The target is EA379_00945, a small protein of the UPF0235 family from Planctomycetota, and the binder is a nanobody.

Target sequence, possibly one domain of the protein: MTTIIEPQPDGAILLRVKAVPGARRDAIAGPLGDRLKVRVSAPPEGGRANAAICAMVAAALGVRQRDVEVVSGRSAPEKSLRVRGAPADAAARLGV

Starting nanobody: EVQLVESGGGLVQPGGSLRLSCAASGSISGVIKMAWYRQAPGKGRELVAGILSSGATFYADSVKGRFTISRDNAKNTLYLQMNSLRPEDTAVYYCAFGKVDPETKEAKEYWGQGTLVTVSS

Co-folded model of the target and the binder:
């Protein structure tokens, strides 16, 4: 549980995700091991998937989309996101 | 565009119950989160409960065991069942949907105008 969301020294959080391709619609699917599973219709290796994932996380957490960025795994299904301004209850809002 | 209308608020005695409804109209495609927030006089707006599109629910600690969030997807309606109400639950309750536009991938948040809940003898 704590490995999905990791506090950062600058007050942000690091959010580990797994992008699963082929979905008819984009969705946050819940925990999968040490990652938050997200379903995307776009290929997980492409920039469209990264944008969709950041938008979904921003919508779930109530932060601005520009405050969610992919910091590793931009071309891989396993990605890490940095979220600035995340609420204290971010884990609960993500279902983790 | 989504329009949200809350209803079900009112005056209730401590220990009583209310059920809030939030009717959504317009396009709900791309909704990620549906949630209830509340704002008491002199305080900031706080999360009460929410549902992700996956069905996962979450609650503020102050309402766990007393409030239940649910949805009826056929009616595009979000509910909040509030039991064992206390004076500190007095607030304006707001429904909010977090949505992602399918084309632009822009995240947006839509809010209702609120419904007042007063818990007082």
């Amino acid at each position: 549980m704590t490995t999905i969301i990791e506090p950062q020294p600058d007050g942000a959080i690091l959010l580990r995700v797994k992008a699963v391709p082929g979905a008819r619609r984009d969705a946050i699917a819940g925990p999968l091991g040490d990652r938050l599973k997200v379903r995307v219709s776009a290929p997980p290796e492409g920039g469209r998937a990264n944008a969709a994932i950041c938008a979904m996380v921003a919508a779930a957490l109530g932060v601005r989309q520009r405050d969610v960025e992919v910091v590793s795994g931009r071309s891989a299904p396993e990605k890490s996101l940095r979220v600035r301004g995340a609420p204290a209850d971010a884990a609960a809002r993500l279902g983790v | 565009e989504v329009q949200l209308v809350e209803s079900g608020g009112g005056l209730v005695q401590p220990g009583g119950s209310l059920r809030l409804s939030c009717a959504a109209s317009g396009s709900i495609s791309g909704v990620i989160k549906m949630a209830w927030y509340r704002q008491a006089p002199g305080k900031g707006r706080e999360l009460v409960a929410g549902i992700l599109s996956s069905g996962a629910t979450f609650y503020a600690d102050s309402v766990k065991g007393r409030f239940t969030i649910s949805r009826d997807n056929a009616k595009n309606t979000l509910y909040l069942q509030m039991n064992s109400l206390r004076p500190e639950d007095t607030a304006v309750y707001y429904c909010a949907f977090g949505k992602v536009d399918p084309e632009t991938k822009e995240a947006k948040e839509y809010w209702g105008q609120g419904t007042l809940v007063t818990v007082s003898s």

The site spans a strand from Ala27 to Pro31, an alanine-rich helix including Ala55, Met56, Ala59 and Ala60, and the end of the chain, from Ala92 to Gly95. Numbering is sequential along each chain and follows no antibody scheme. Every structure and binding effect here is computed, and none is measured. Each candidate mutates the working design, the best nanobody so far, and is compared with it.

## Candidate 1: S53D

Ser53, in the nanobody's CDR2, only grazes target Ala27. What does S53D do by adding a negative charge?

Result: The prediction is essentially unchanged, and the starting nanobody remains the working design. Asp53 finds no steady partner, so one marginal residue seems to replace another.

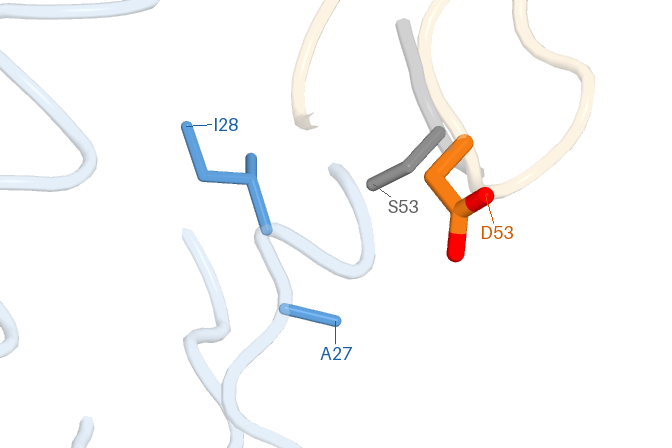
S53D beside target Ala27 and Ile28, with the old side chain gray, the new one orange and target residues blue. Here and below, any dashes link polar atoms that lie close in one sampled model; the text counts only contacts that most of the models share.

## Candidate 2: S54G

Next door, Ser54 brushes target Ile28 and Ala29. What happens when S54G removes its side chain?

Result: The modelled interaction gets stronger, and S54G enters the working design. Gly54 forms a backbone-to-backbone hydrogen bond with target Ile28. Nanobody Ser53 now bonds to that backbone too and packs on target Ala27, though Ile32 loses target Ala60. Glycine's flexibility may let the loop settle along the strand.

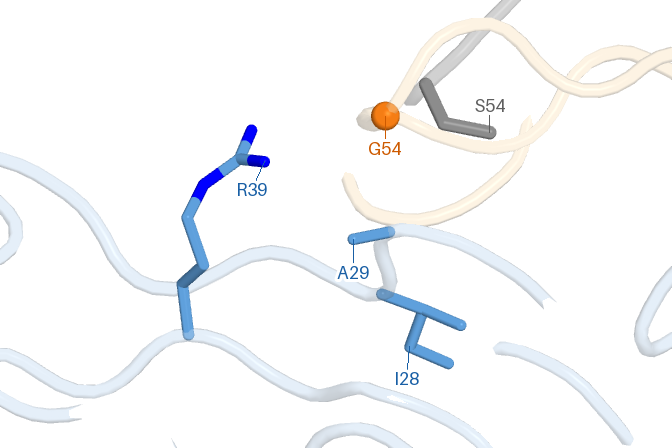
S54G with target Ile28, Ala29 and Arg39.

## Candidate 3: V100W

Val100 in CDR3 rests on Ala55 and Met56 of the target helix. How does the bulkier V100W fare?

Result: It is strongly disfavored by the calculation, which finds no reliable binding arrangement. There may simply be no room for an indole ring against the helix.

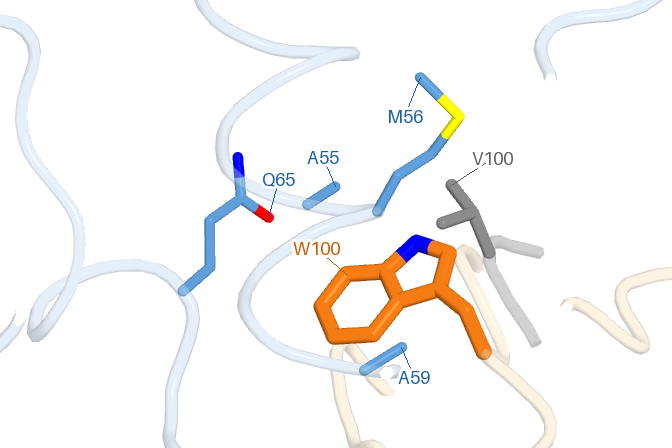
V100W with target Ala55, Met56, Ala59 and Gln65.

## Candidate 4: K33W

Lys33 in CDR1 packs on target Ala60 and hydrogen-bonds to its backbone, but sits near the like charge of target Arg93. What comes of K33W, which swaps the charge for an aromatic ring?

Result: This candidate falls far behind in the prediction, without a trustworthy model of the complex. Any relief from repulsion is probably outweighed by the added bulk and the loss of lysine's flexible hydrogen-bond donor.

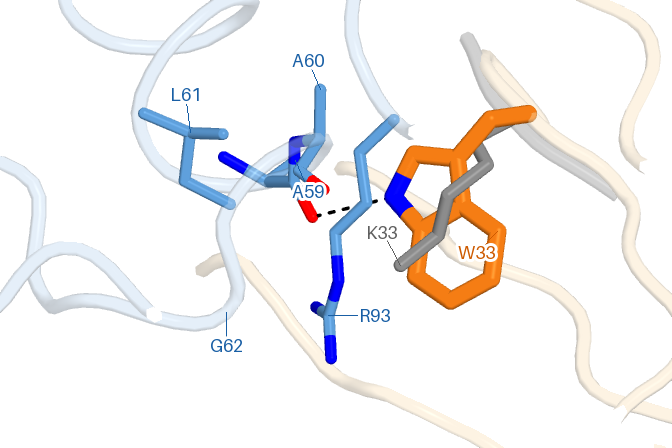
K33W with target Ala59, Ala60 and Arg93.

## Candidate 5: I32W/L52M

Ile32 in CDR1 lies against target Ile28, Met56 and Ala59, while Leu52 in CDR2 touches target Leu94. What does I32W/L52M do to these hydrophobic contacts?

Result: The modelled interaction gets much weaker, and the nanobody cannot be placed with confidence. Crowding by tryptophan is plausible, but the two mutations' effects cannot be separated.

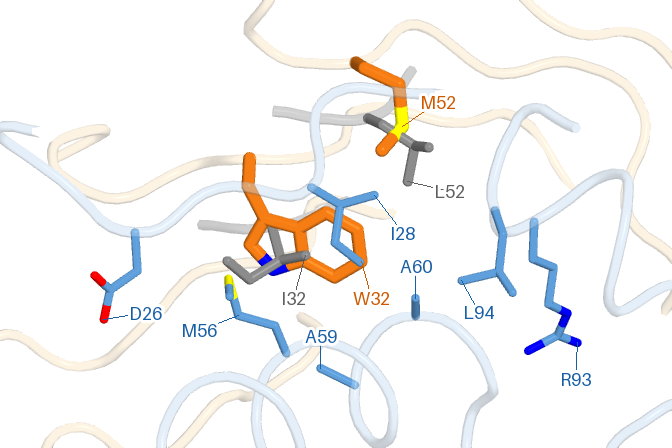
I32W/L52M with target Ile28, Met56, Ala59, Ala60 and Leu94.

## Candidate 6: S53N/K105L

Ser53 packs on target Ala27 and bonds to the Ile28 backbone. Lys105 in CDR3 began with a salt bridge to target Asp26, but in the working design it only skims target Ala55 and Gln65. Where does S53N/K105L lead?

Result: The pair comes out far ahead in the prediction, and both mutations are carried forward. Asn53 hydrogen-bonds to the backbones of target Asp26 and Ile28 while still touching Ala27. Leu105 packs on target Arg48, Ala51 and Ala52, with a backbone hydrogen bond to Gln65. Elsewhere, nanobody Lys33 loses its bond to target Ala60 but moves clear of Arg93.

An amide suits exposed backbone and leucine suits an alanine-rich surface, so either mutation, or both, could be responsible.

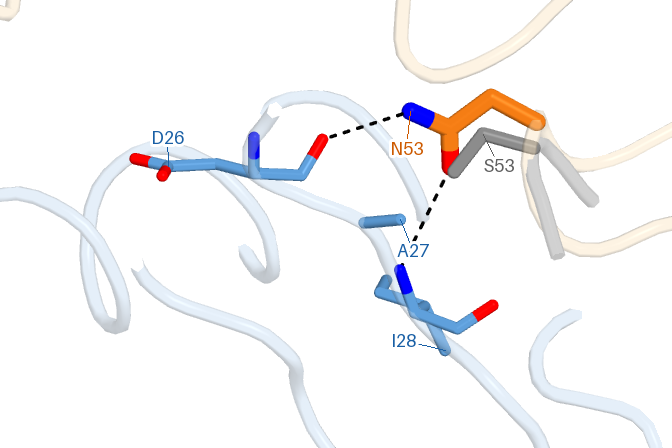
S53N with target Asp26, Ala27 and Ile28.

## Candidate 7: L105D

The nanobody's Leu105 now covers target Arg48, Ala51 and Ala52. With that arginine nearby, what is the effect of an acid, L105D?

Result: Predicted binding weakens sharply, so leucine stays. Asp105 keeps the backbone bond to target Gln65 but loses the packing and forms no salt bridge. Nanobody Pro102 and Glu103 also lose their backbone bonds to target Arg48, suggesting that leucine's nonpolar contact steadies this part of CDR3.

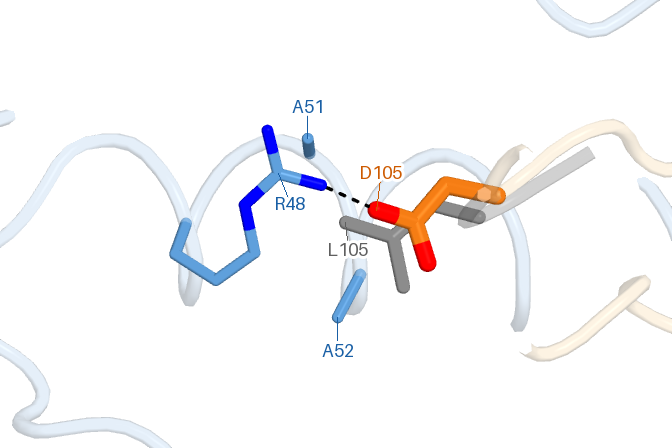
L105D with target Arg48, Ala51 and Ala52.

## Candidate 8: F58E

Phe58 in CDR2 packs on target Ala92 and Arg93. How does F58E, a negative charge in place of the ring, compare?

Result: The calculation heavily disfavors it. The nanobody docks differently, with Glu58 forming salt bridges to target Arg16 and Arg35, close to the like charge of Asp34. The ring probably helps hold the original arrangement, and salt bridges elsewhere do not appear to compensate.

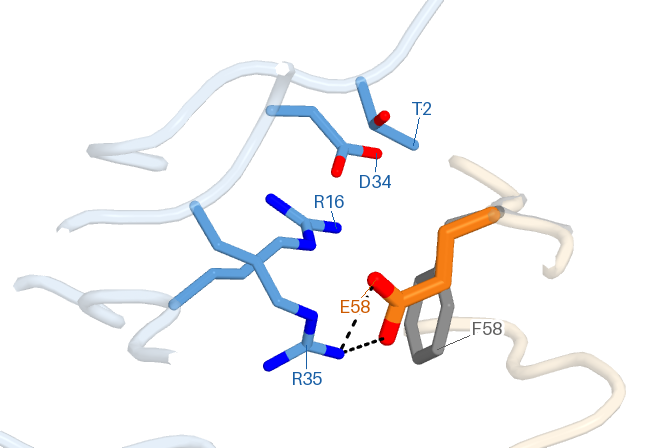
F58E with target Arg16, Asp34 and Arg35, the old nanobody laid onto the new pose.

## Candidate 9: F58D/A107M

Phe58 still sits on target Ala92 and Arg93. Ala107 in CDR3 touches target Ala55 and makes a backbone hydrogen bond to Gln65. What follows from F58D/A107M?

Result: The pair comes out far behind, with no convincing predicted complex. Given F58E, an acid at position 58 might be enough to explain this, which leaves the effect of Met107 unknown.

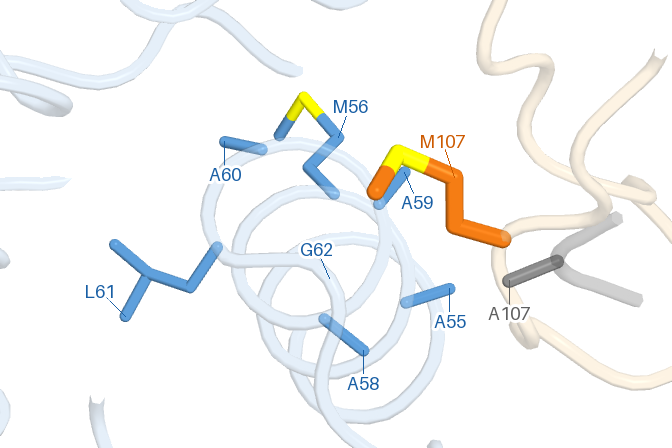
A107M laid onto the earlier design's pose, with target Ala55, Ala58, Ala59 and Gly62.

## Candidate 10: L52Q

The nanobody's Leu52 nestles among target Ile28, Ala60 and Leu94. What does L52Q, similar in size but polar, change?

Result: The modelled interaction becomes much weaker. Gln52 keeps target Ile28 and bonds to the Arg93 backbone, but gives up Ala60 and Leu94, and nanobody Val100 loses target Met56. One hydrogen bond seems a poor exchange for filling a hydrophobic patch.

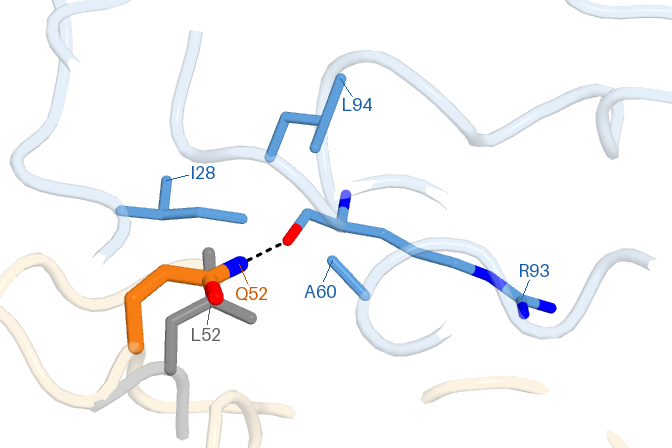
L52Q with target Ile28, Ala60, Arg93 and Leu94.

## Candidate 11: A107E

The nanobody's small Ala107 sits against target Ala55, its backbone bonded to Gln65. What about the longer, charged A107E?

Result: It trails far behind in the prediction. Glu107 makes only glancing contact with target Ala59, Val63 and Gln65. The nanobody also loses Val100's packing on target Met56, Ile32's on Ala60 and Leu105's bond to Gln65. An unpaired charge on this nonpolar face likely unseats CDR3.

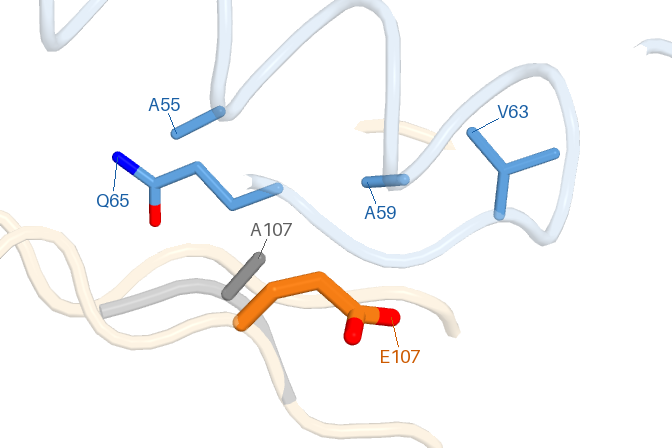
A107E with target Ala55, Ala59, Val63 and Gln65.

## Candidate 12: K33H

Nanobody Lys33 currently packs on target Ala60 and bonds to the Ala59 backbone. How does a small ring, K33H, perform?

Result: The modelled interaction gets weaker. His33 packs on target Ala60 and Arg93 but makes no backbone bond, and nanobody Ile32 and Leu52 both lose target Ala60. Together with K33W, this suggests that rings cannot reproduce lysine's flexible reach to the end of the helix.

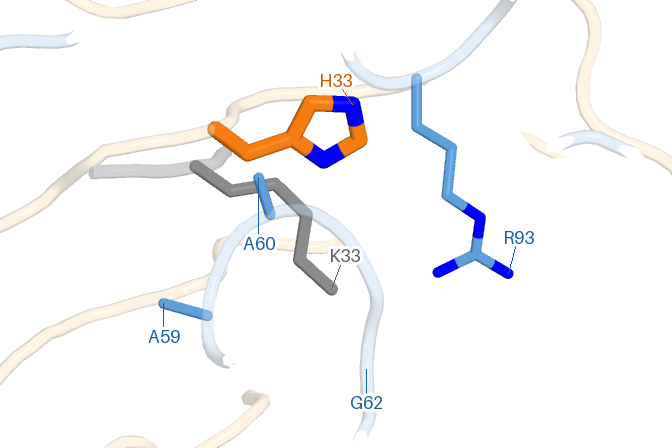
K33H with target Ala59, Ala60, Gly62 and Arg93.

## Candidate 13: F58M

F58M keeps the nanobody hydrophobic where Phe58 meets target Ala92 and Arg93. How does a flexible chain compare with the ring?

Result: Methionine is disfavored by the calculation, though less severely than glutamate. Met58 makes only faint contact with target Ala92, Arg93 and Gly95. Nonpolar character seems to help, but a broad, flat ring probably covers this surface better.

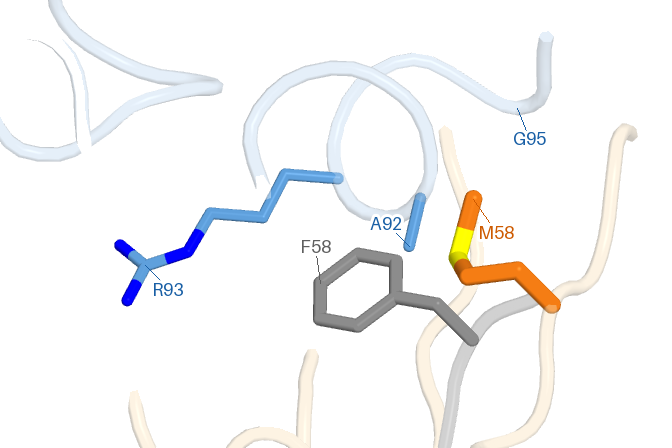
F58M with target Ala92, Arg93 and Gly95.

## Candidate 14: G54M

The nanobody's Gly54 pairs with target Ile28, backbone to backbone. What happens when G54M gives it a long side chain?

Result: The prediction stays about level, and the working design keeps glycine. Met54 packs on target Ala27, while its own bond and nanobody Asn53's bond to target Ile28 disappear. New packing may offset the lost bonds, so glycine is not the only option here.

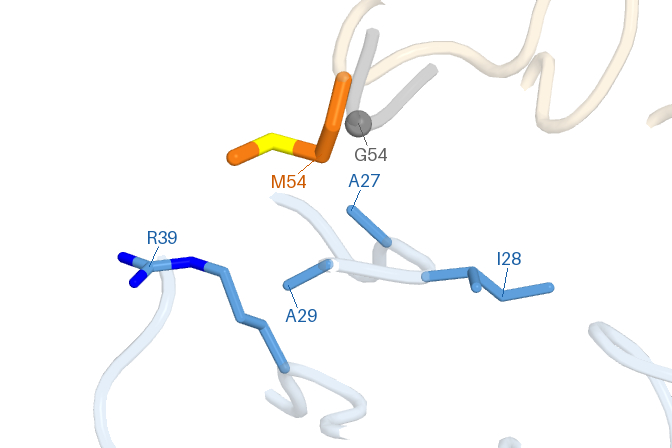
G54M with target Ala27, Ile28, Ala29 and Arg39.

## Candidate 15: G98K

Gly98 in CDR3 hardly reaches target Ala59. What does G98K do by extending a side chain there?

Result: It comes out behind in the prediction. Lys98 does pack on target Ala59, but nanobody Ile32 and Lys33 lose target Ala60, and Lys33 ends up near the positive Arg93. The new contact appears to displace more useful ones.

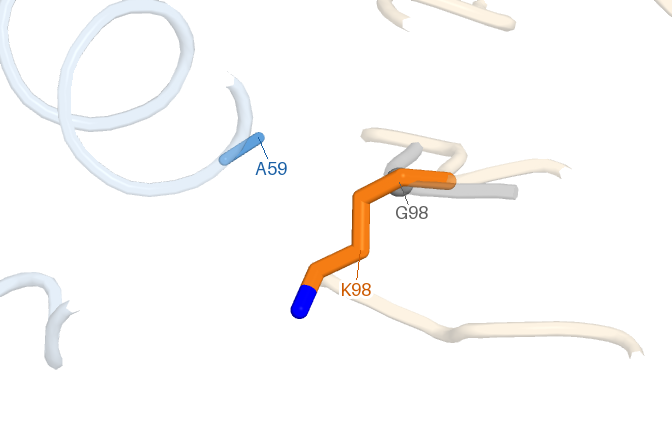
G98K with target Ala59.

## Candidate 16: I32L

Nanobody Ile32 packs on target Met56, Ala59 and Ala60. Does it matter when I32L moves just one methyl branch?

Result: The modelled interaction gets far weaker. Leu32 keeps those partners and adds target Ile28, while nanobody Leu52 loses target Ala60 and Asn53 loses its bond to Ile28. Leucine's shape may nudge CDR2 aside, but the contacts do not fully explain so large a drop.

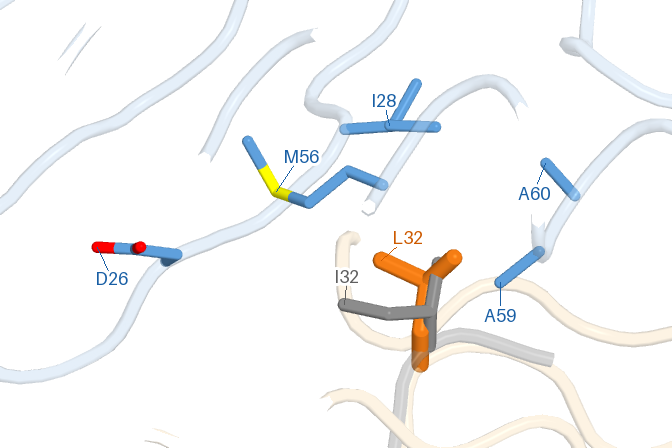
I32L with target Ile28, Met56, Ala59 and Ala60.

## Candidate 17: A56Y

The nanobody's Ala56, in CDR2, just brushes target Gly95. What does the much larger A56Y do?

Result: Tyrosine is favored by the calculation and joins the working design. Tyr56 packs on target Gly30, Pro31 and Gly95 and hydrogen-bonds to the Gly95 backbone. Nanobody Lys33 gains bonds to the backbones of target Ala60 and Arg93, although Leu52 loses target Ala60 and Leu94. Glycine and proline likely offer an open surface on which a ring can lie.

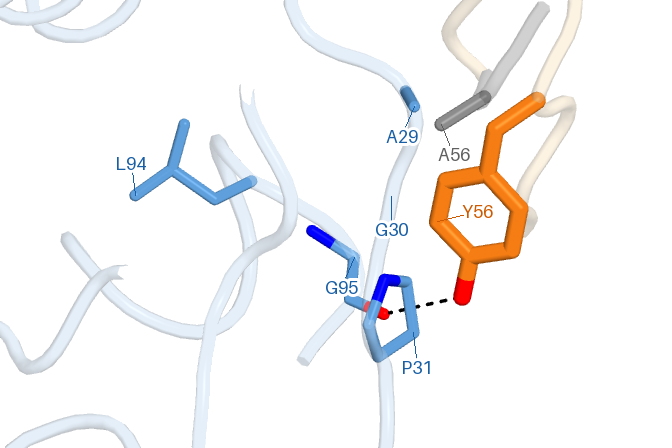
A56Y with target Gly30, Pro31, Leu94 and Gly95.

## Candidate 18: Y56D

Nanobody Tyr56 both packs on target Gly30, Pro31 and Gly95 and makes a hydrogen bond. How does the short, acidic Y56D compare?

Result: Predicted binding is much weaker, and tyrosine stays. Asp56 barely reaches those residues, and nanobody Lys33 loses both of its bonds to the target backbone. Like alanine, aspartate is probably too short to cover the patch, and its charge has no partner.

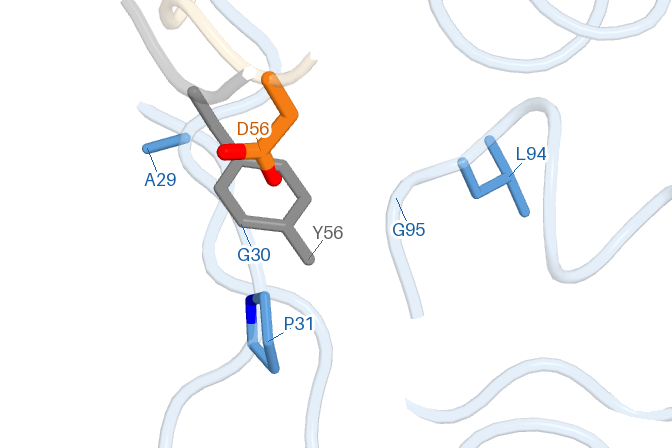
Y56D with target Gly30, Pro31, Leu94 and Gly95.

## What the target wants

The best design overall is candidate 17, carrying S53N/S54G/A56Y/K105L. It comes out far ahead of the starting nanobody in the prediction, with a confidently modelled interface.

Final nanobody: EVQLVESGGGLVQPGGSLRLSCAASGSISGVIKMAWYRQAPGKGRELVAGILNGGYTFYADSVKGRFTISRDNAKNTLYLQMNSLRPEDTAVYYCAFGKVDPETLEAKEYWGQGTLVTVSS

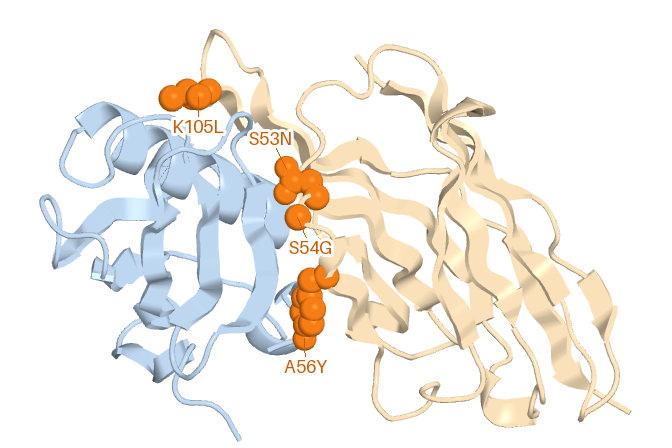
The final complex, with the target pale blue, the nanobody pale orange and the side chains that differ from the start as orange spheres.

The predictions favor closely fitted nonpolar side chains on the target's helix and the patch beside it. In the final model, nanobody Ile32 covers target Ile28, Met56 and Ala59, and Leu52 also meets Ile28. From CDR3, Val100 sits on target Ala55, Leu105 on Ala51, and Ala107 on Ala58 and Ala59.

They also favor aromatic rings near the target's chain end: nanobody Tyr56 on target Gly30, Pro31 and Gly95, and Phe58 on Arg93, Leu94 and Gly95. The final hydrogen bonds go to target backbone, with Asn53 and Gly54 following the strand and flexible Lys33 reaching Ala60 and Arg93. Position 54 also tolerates methionine.

The calculations argue against acids at nanobody positions 56, 58, 105 and 107, glutamine at 52, rings at 33, lysine at 98 and tryptophan at 100. Even leucine for isoleucine at 32 is heavily disfavored, so an added contact should be judged by what happens to its neighbors as well.